Substitutions in a nanobody against TfoX

One glutamate stood out on the largely helical, alanine-rich site of the target, the Bacillota competence protein TfoX (possibly a single domain of it). The starting nanobody met that residue with a hydrogen bond, a salt bridge and close packing.

Target sequence: MGTPKNVAEELIAGVADVRIRAMMGEWLVYFREKMVGTIEDGHLYVTIVPAAEELLPNAVRQSPHAGAKPRLRVENVSDKAFLYALFAAMWEELPANRRKTLR

Starting nanobody: EVQLVESGGGLVQAGESLRLSCAASGSLSSFSLVGWYRQPPGKQREGVAAIAAFDYVGYAESVKGRFAISKANAKNTVYLQMNSLRPEDTAVYYCKVNYRGQIYWGQGTQVTVSS

Folding the sequences together gives this model.
């Protein structure tokens, strides 16, 4: 049903180097300009990369909505230092933006 | 460039312990994730343990409660304490770091656990 802006902002509040961008009632989450996941229906979902699997070994694999690629659902969103550590580790394994600018 | 050298492998009997070391050429605090992987005979490499910023750790279910990852920043060394070893823990163990958008692997150290 979507994620209100204040809910998304509270979820990532206190996590350095994170910004969010609205997309169709939900939120894209960027860490140091790489997309690390989404906030959908009030839940944080992160891209499946080895670092995320290593730090979230028991996370549920779930498509956040119909047609989406499976992601890892992050249960521990109150621990902001953990979120930072997770995103920083994932950043090293996420592909660089091959088309950062079109020109 | 990051250089990684594993040590501490060997032949032990089931139920015994080993401590692996991974010496890194850079400062451990500059690595966002340091991990241990293993490759059992005839199988794909699999994750074992990892340590991230603020000492958050993750463990594969098969080793949880038996293995402990730690680091000594002053020595630029990551350790894997392996207790209650089983024959299925037999593998080449590799350390891995993520640094500046690249993944670096050590050459590996053999651990063999006899029944």
């Amino acid at each position: 049903m979507g994620t209100p802006k204040n809910v998304a902002e509270e979820l990532i509040a206190g996590v350095a180097d994170v910004r969010i961008r609205a997309m169709m009632g939900e939120w894209l989450v960027y860490f140091r300009e790489k997309m690390v996941g989404t906030i959908e229906d009030g839940h944080l979902y992160v891209t499946i990369v080895p670092a995320a699997e290593e730090l979230l070994p028991n996370a549920v694999r779930q498509s956040p909505h119909a047609g989406a690629k499976p992601r890892l659902r992050v249960e521990n969103v109150s621990d902001k230092a953990f979120l930072y550590a997770l995103f920083a580790a994932m950043w090293e394994e996420l592909p660089a933006n091959r088309r950062k600018t079109l020109r | 460039e990051v250089q990684l050298v594993e040590s501490g492998g060997g032949l032990v009997q089931a139920g015994e312990s080993l401590r692996l070391s991974c010496a890194a050429s850079g400062s451990l605090s500059s690595f966002s994730l340091v991990g241990w992987y293993r490759q059992p005979p005839g199988k794909q490499r699999e994750g074992v343990a990892a340590i991230a910023a603020f000492d958050y750790v993750g463990y594969a279910e098969s080793v949880k409660g038996r293995f402990a990852i730690s680091k000594a920043n002053a020595k630029n060394t990551v350790y894997l304490q392996m207790n209650s070893l089983r024959p299925e823990d037999t593998a080449v163990y590799y350390c891995k770091v993520n640094y500046r958008g690249q993944i670096y692997w050590g050459q590996g150290t053999q651990v063999t656990v006899s029944s």

The glutamate was target Glu54, and its partners were nanobody Tyr37, Ala50 and Lys96 (numbering is sequential, not an antibody scheme). All structures and binding changes here came from computation, with nothing measured in the lab. Each variant was built on and compared with the reference, the best design up to that point.

1. Following F54M, the complex was predicted to be far less stable. Phe54 in the nanobody's CDR2 had rested against target Ala81 and Tyr84, whereas the methionine variant could not be placed reliably. Methionine is also hydrophobic, so the flat, rigid ring probably mattered.

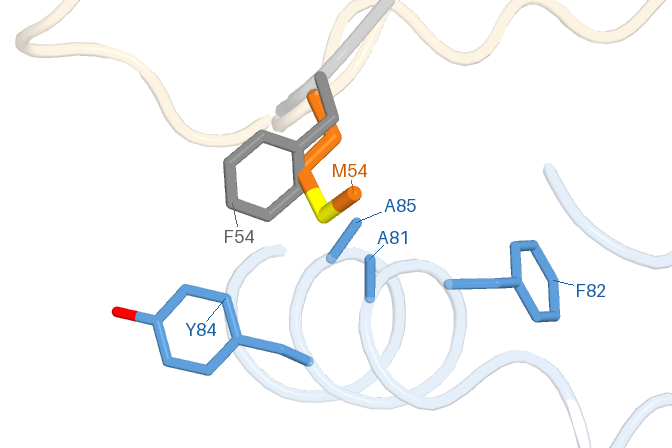
F54M laid onto the reference pose near target Ala81 and Tyr84, with the old side chain gray, the new one orange and target residues blue. Only one of the repeated predictions is pictured each time, with dashes for its possible hydrogen bonds; the discussion ignores those that don't recur across predictions.

2. R100Y appeared to impair predicted binding. This CDR3 residue hydrogen-bonded to target Glu92 through its backbone both before and after, so the contacts did not explain the decline. The starting design remained the reference.

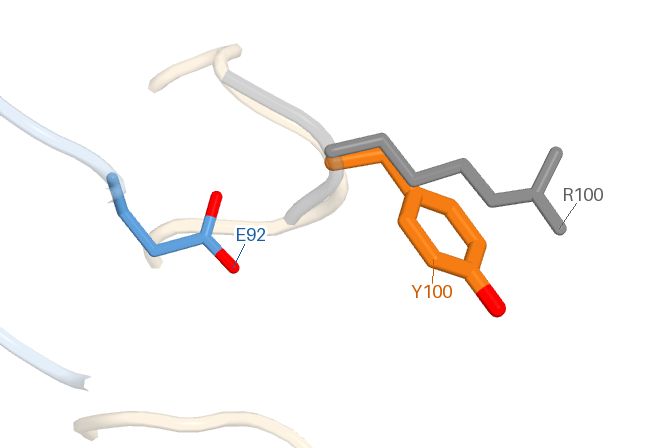
R100Y beside target Glu92.

3. So here's the deal with the V57T and R100G variant: it bound better in the model and became the reference. In CDR2, Val57 had grazed target Leu55, while Thr57 made no consistent contact. Gly100 kept the backbone bond to target Glu92. Glycine may have let the loop settle more comfortably, but neither substitution could be credited alone.

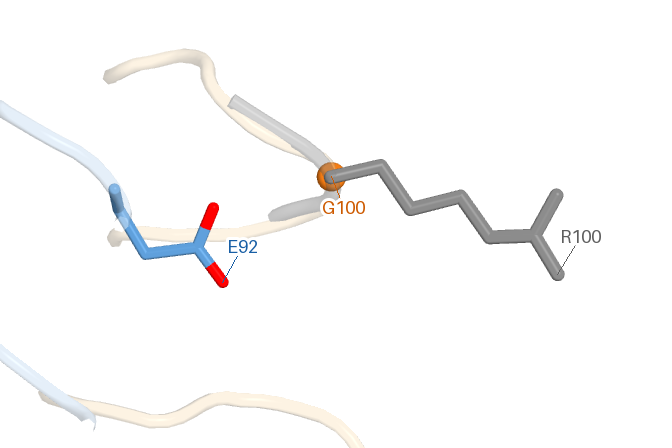
R100G beside target Glu92.

4. For predicted binding, A52L with G100T was very harmful. Nanobody Ala52 had nestled against target Leu55 and Gly100 had bonded to target Glu92, but the variant had no dependable pose. Leucine may have crowded the CDR2 contact, or branched threonine may have strained CDR3.

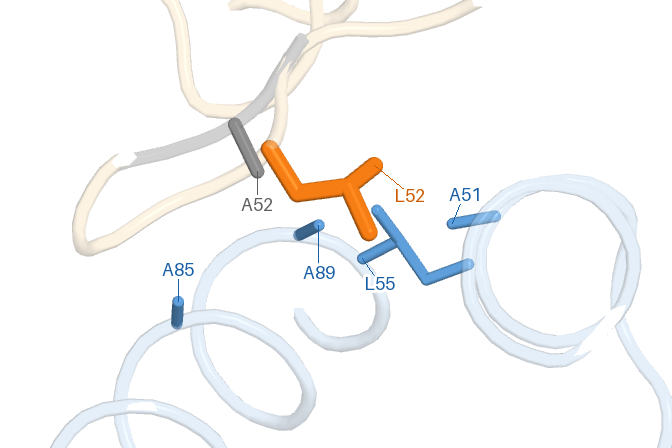
A52L laid onto the reference pose among target Ala51, Leu55, Ala85 and Ala89.

5. The change was Y99K, and the predicted effect was a looser hold on the target. Tyrosine and lysine at this CDR3 position both only brushed target Glu92. A positive charge near a glutamate gained no salt bridge here, and the contacts left the loss unexplained.

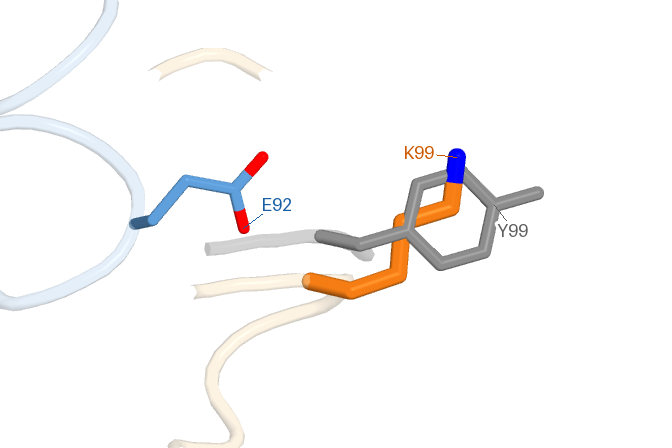
Y99K near target Glu92.

6. Relative to the reference, Y56S made the predicted interaction much weaker. Tyr56 in CDR2 had lain against target Asp79, Ala81 and Phe82, hydrogen-bonding to Asp79 and the Phe82 backbone. With serine, the binding geometry became uncertain. Serine kept a hydroxyl but presumably lacked the reach and surface of the ring.

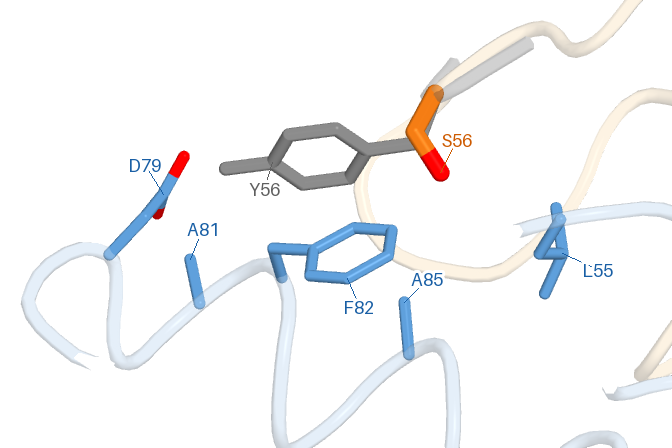
Y56S laid onto the reference pose near target Asp79, Ala81 and Phe82.

7. Following L33E and A53Y, the modelled complex was far less stable. Leu33 in CDR1 had covered target Ala51, Leu55 and Ala89, and Ala53 in CDR2 had sat against target Ala85. No convincing arrangement emerged afterwards. Either a charge on that nonpolar patch or a bulky ring in alanine's place could have been responsible.

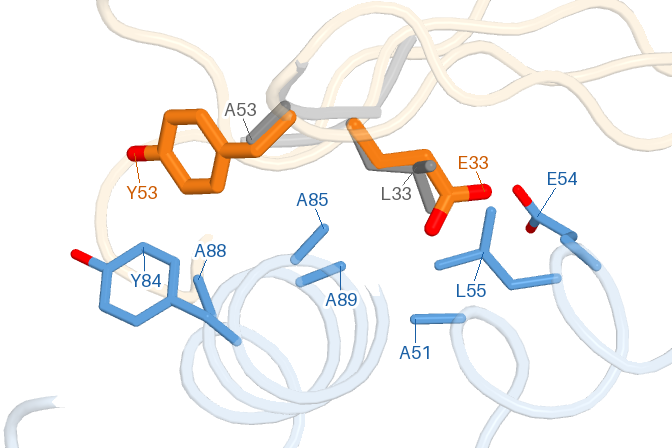
L33E and A53Y laid onto the reference pose near target Ala51, Leu55, Ala85 and Ala89.

8. S32I with G58R appeared to impair predicted binding severely. In CDR1, Ser32 had skimmed target Ala88, Ala89 and Glu92, while Ile32 pressed against Ala89. In CDR2, Gly58 had grazed target Glu54, while Arg58 contacted Leu55 and Phe82 and hydrogen-bonded to the Leu55 backbone. Nanobody Leu33 gained contact with target Glu54, but nanobody Asn98 lost its packing against target Glu92. The added bulk may have shifted the fit, making the new contacts a poor trade.

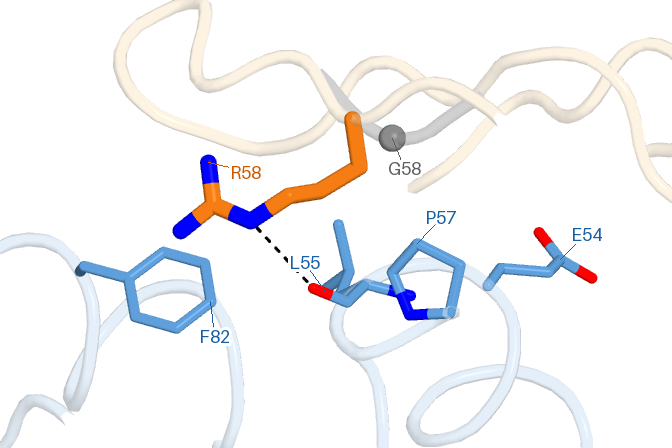
G58R near target Glu54, Leu55, Pro57 and Phe82.

9. The F54W variant bound the target worse in the model. Tryptophan kept the CDR2 phenylalanine's contacts with target Ala81 and Tyr84 and added Ala85. Its milder penalty compared with methionine suggested that an aromatic ring suited this spot, although the larger ring perhaps fitted less neatly.

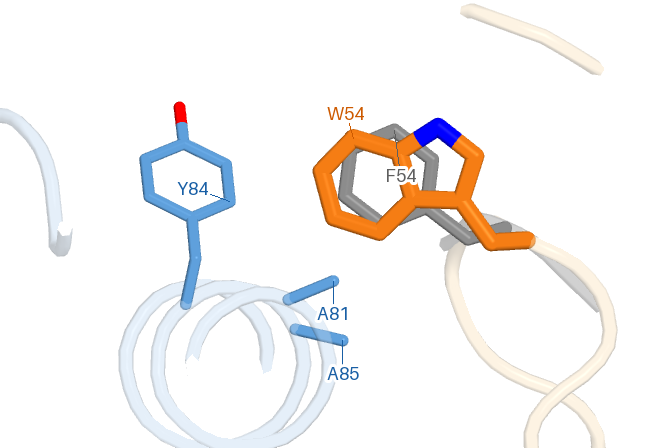
F54W against target Ala81, Tyr84 and Ala85.

10. Y56F with G101Q was highly detrimental to predicted binding, and the nanobody's placement became unreliable. Phenylalanine retained the ring of Tyr56 but lacked its hydroxyl, the likely partner of target Asp79. Gly101 in CDR3 had made a backbone hydrogen bond to target Glu92, which glutamine might have disturbed by restricting the loop. The two effects could not be separated.

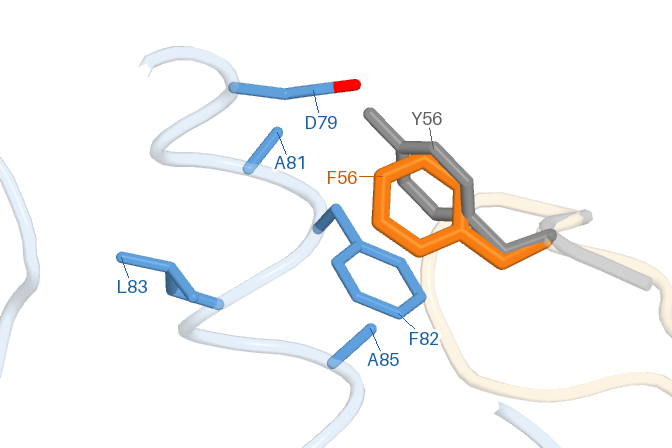
Y56F laid onto the reference pose near target Asp79, Ala81 and Phe82.

11. The change was L33R, and the computed hold on the target was much looser. The CDR1 leucine's fit against target Ala51, Leu55 and Ala89 gave way to an ill-defined complex. This lone substitution suggested that the patch needed a nonpolar partner, even with target glutamates nearby.

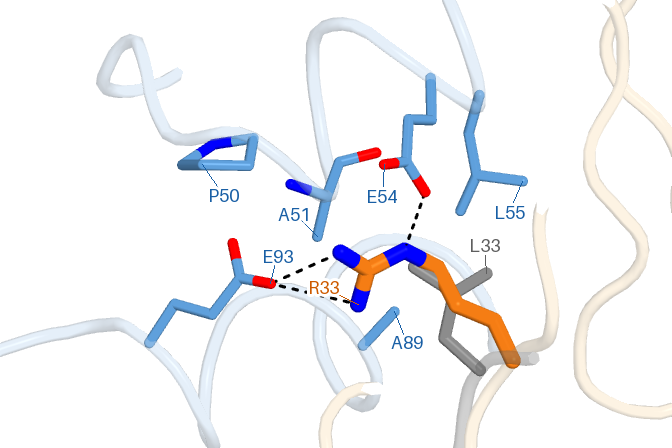
L33R near target Ala51, Glu54, Leu55 and Ala89.

12. Relative to the reference, K96N weakened the predicted interaction sharply. Lys96 in CDR3 had formed salt bridges with target Glu54 and Glu93, and without it the model found no trustworthy pose. Short, neutral asparagine presumably could neither span those acids nor offset their charge.

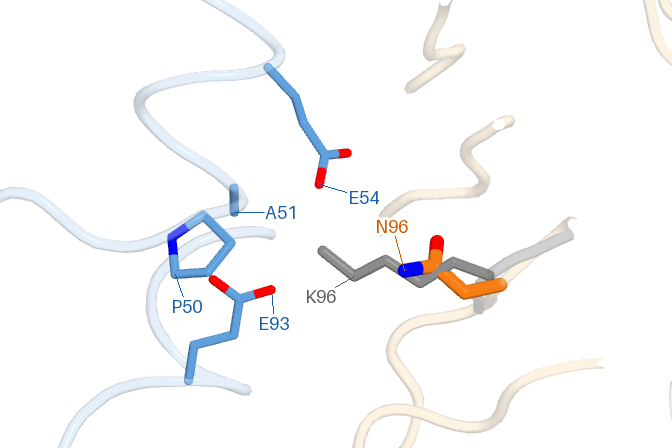
K96N laid onto the reference pose near target Glu54 and Glu93.

13. Following Y59M and G100R, the complex was expected to be less stable. Position 59 in CDR2 stayed in marginal contact with target Glu54 and Pro57, and the restored Arg100 kept the backbone bond to target Glu92. Nanobody Ser32 gained packing against target Ala89, while nanobody Ile103 lost it against target Glu93. This fitted a preference for Gly100, though methionine could also have caused the decline.

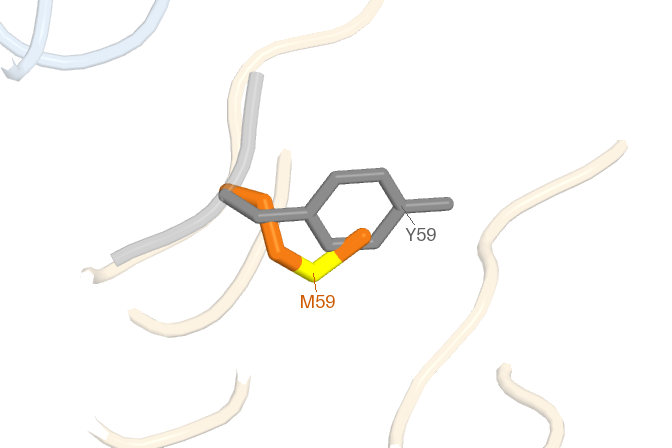
Y59M, with no target residue close enough to be drawn.

14. S32R with F54P appeared to damage predicted binding badly. The nanobody adopted a different pose, in which Arg32 formed a salt bridge with target Glu54, replacing serine's faint contacts around target Ala88. Nanobody Pro54 had no lasting contact where phenylalanine had met target Ala81 and Tyr84. The new charge pair apparently could not make up for the disrupted fit.

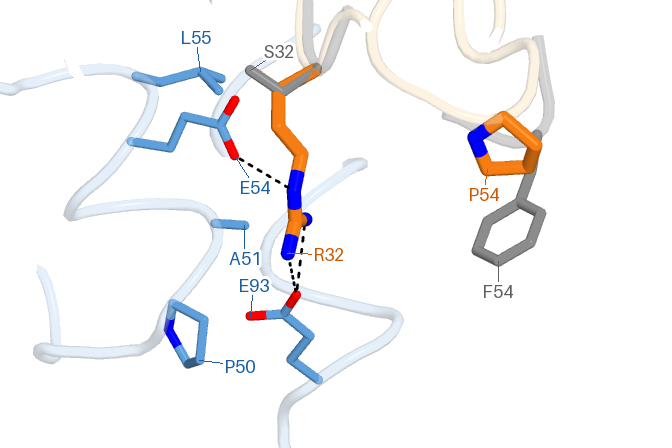
S32R and F54P, with the old binder laid onto the new pose near target Ala51, Glu54, Leu55 and Glu93.

15. The L33D and Y56I variant bound far worse in the model, with no clear position on the target. Aspartate brought a charge to the nanobody residue that had faced target Ala51, Leu55 and Ala89. Isoleucine removed the ring and hydroxyl that had engaged target Asp79 and Phe82. Given the earlier single substitutions, either might have sufficed.

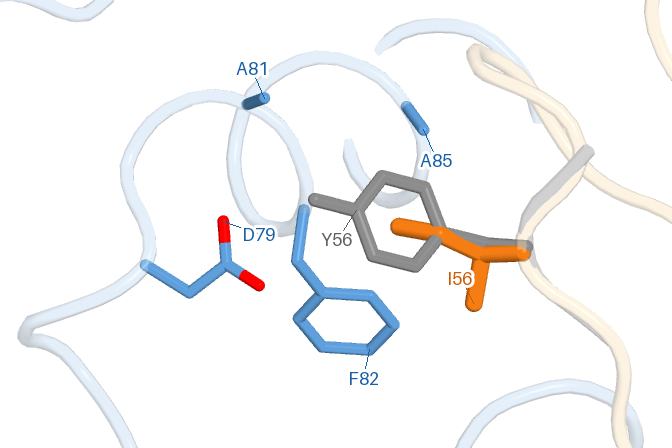
Y56I laid onto the reference pose near target Asp79, Ala81 and Phe82.

16. For predicted binding, I103V was beneficial, and this variant became the reference. Both isoleucine and valine at this CDR3 position leaned against target Glu93. The smaller side chain may have fitted more easily, but the unchanged contact gave no clear explanation.

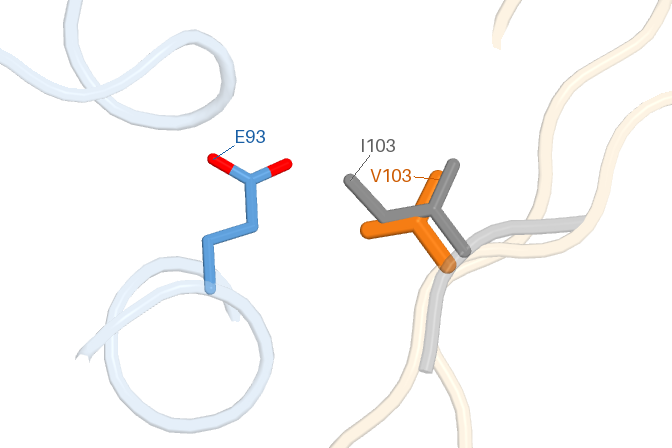
I103V against target Glu93.

The best design overall carried V57T, R100G and I103V. Its predicted binding was far better than that of the start, although the interface was modelled with only moderate confidence. It kept the original contacts and added a hydrogen bond from nanobody Asn98 to the backbone of target Ala89.

Final nanobody: EVQLVESGGGLVQAGESLRLSCAASGSLSSFSLVGWYRQPPGKQREGVAAIAAFDYTGYAESVKGRFAISKANAKNTVYLQMNSLRPEDTAVYYCKVNYGGQVYWGQGTQVTVSS

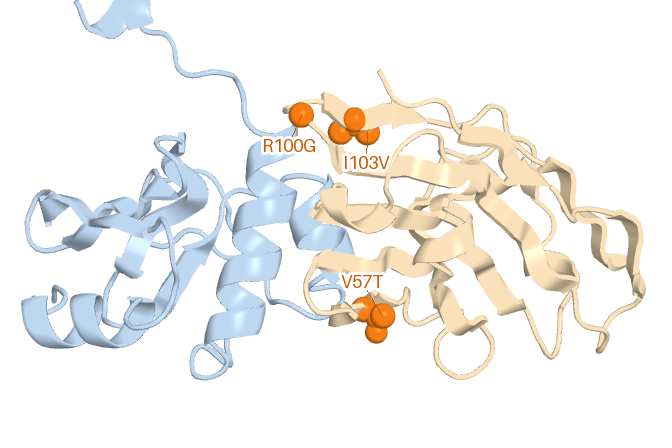
The final complex, with the target pale blue, the nanobody pale orange and the side chains that differ from the start as orange spheres.

Overall, the predictions favored nonpolar Leu33 on the nanobody over target Ala51, Leu55 and Ala89, aromatic Phe54 against target Ala81 and Tyr84, and Tyr56 reaching target Asp79 and Phe82. For the target's glutamates, they favored long, positive Lys96 between Glu54 and Glu93, Val103 beside Glu93, and a CDR3 backbone bonded to Glu92. Glycines at nanobody positions 100 and 101, alanines at 52 and 53, and Thr57 also featured in the best design, though their individual value was not isolated. The things to avoid were charge at nanobody position 33, loss of the rings at 54 and 56, loss of the charge at 96, and bulk added merely to gain contacts.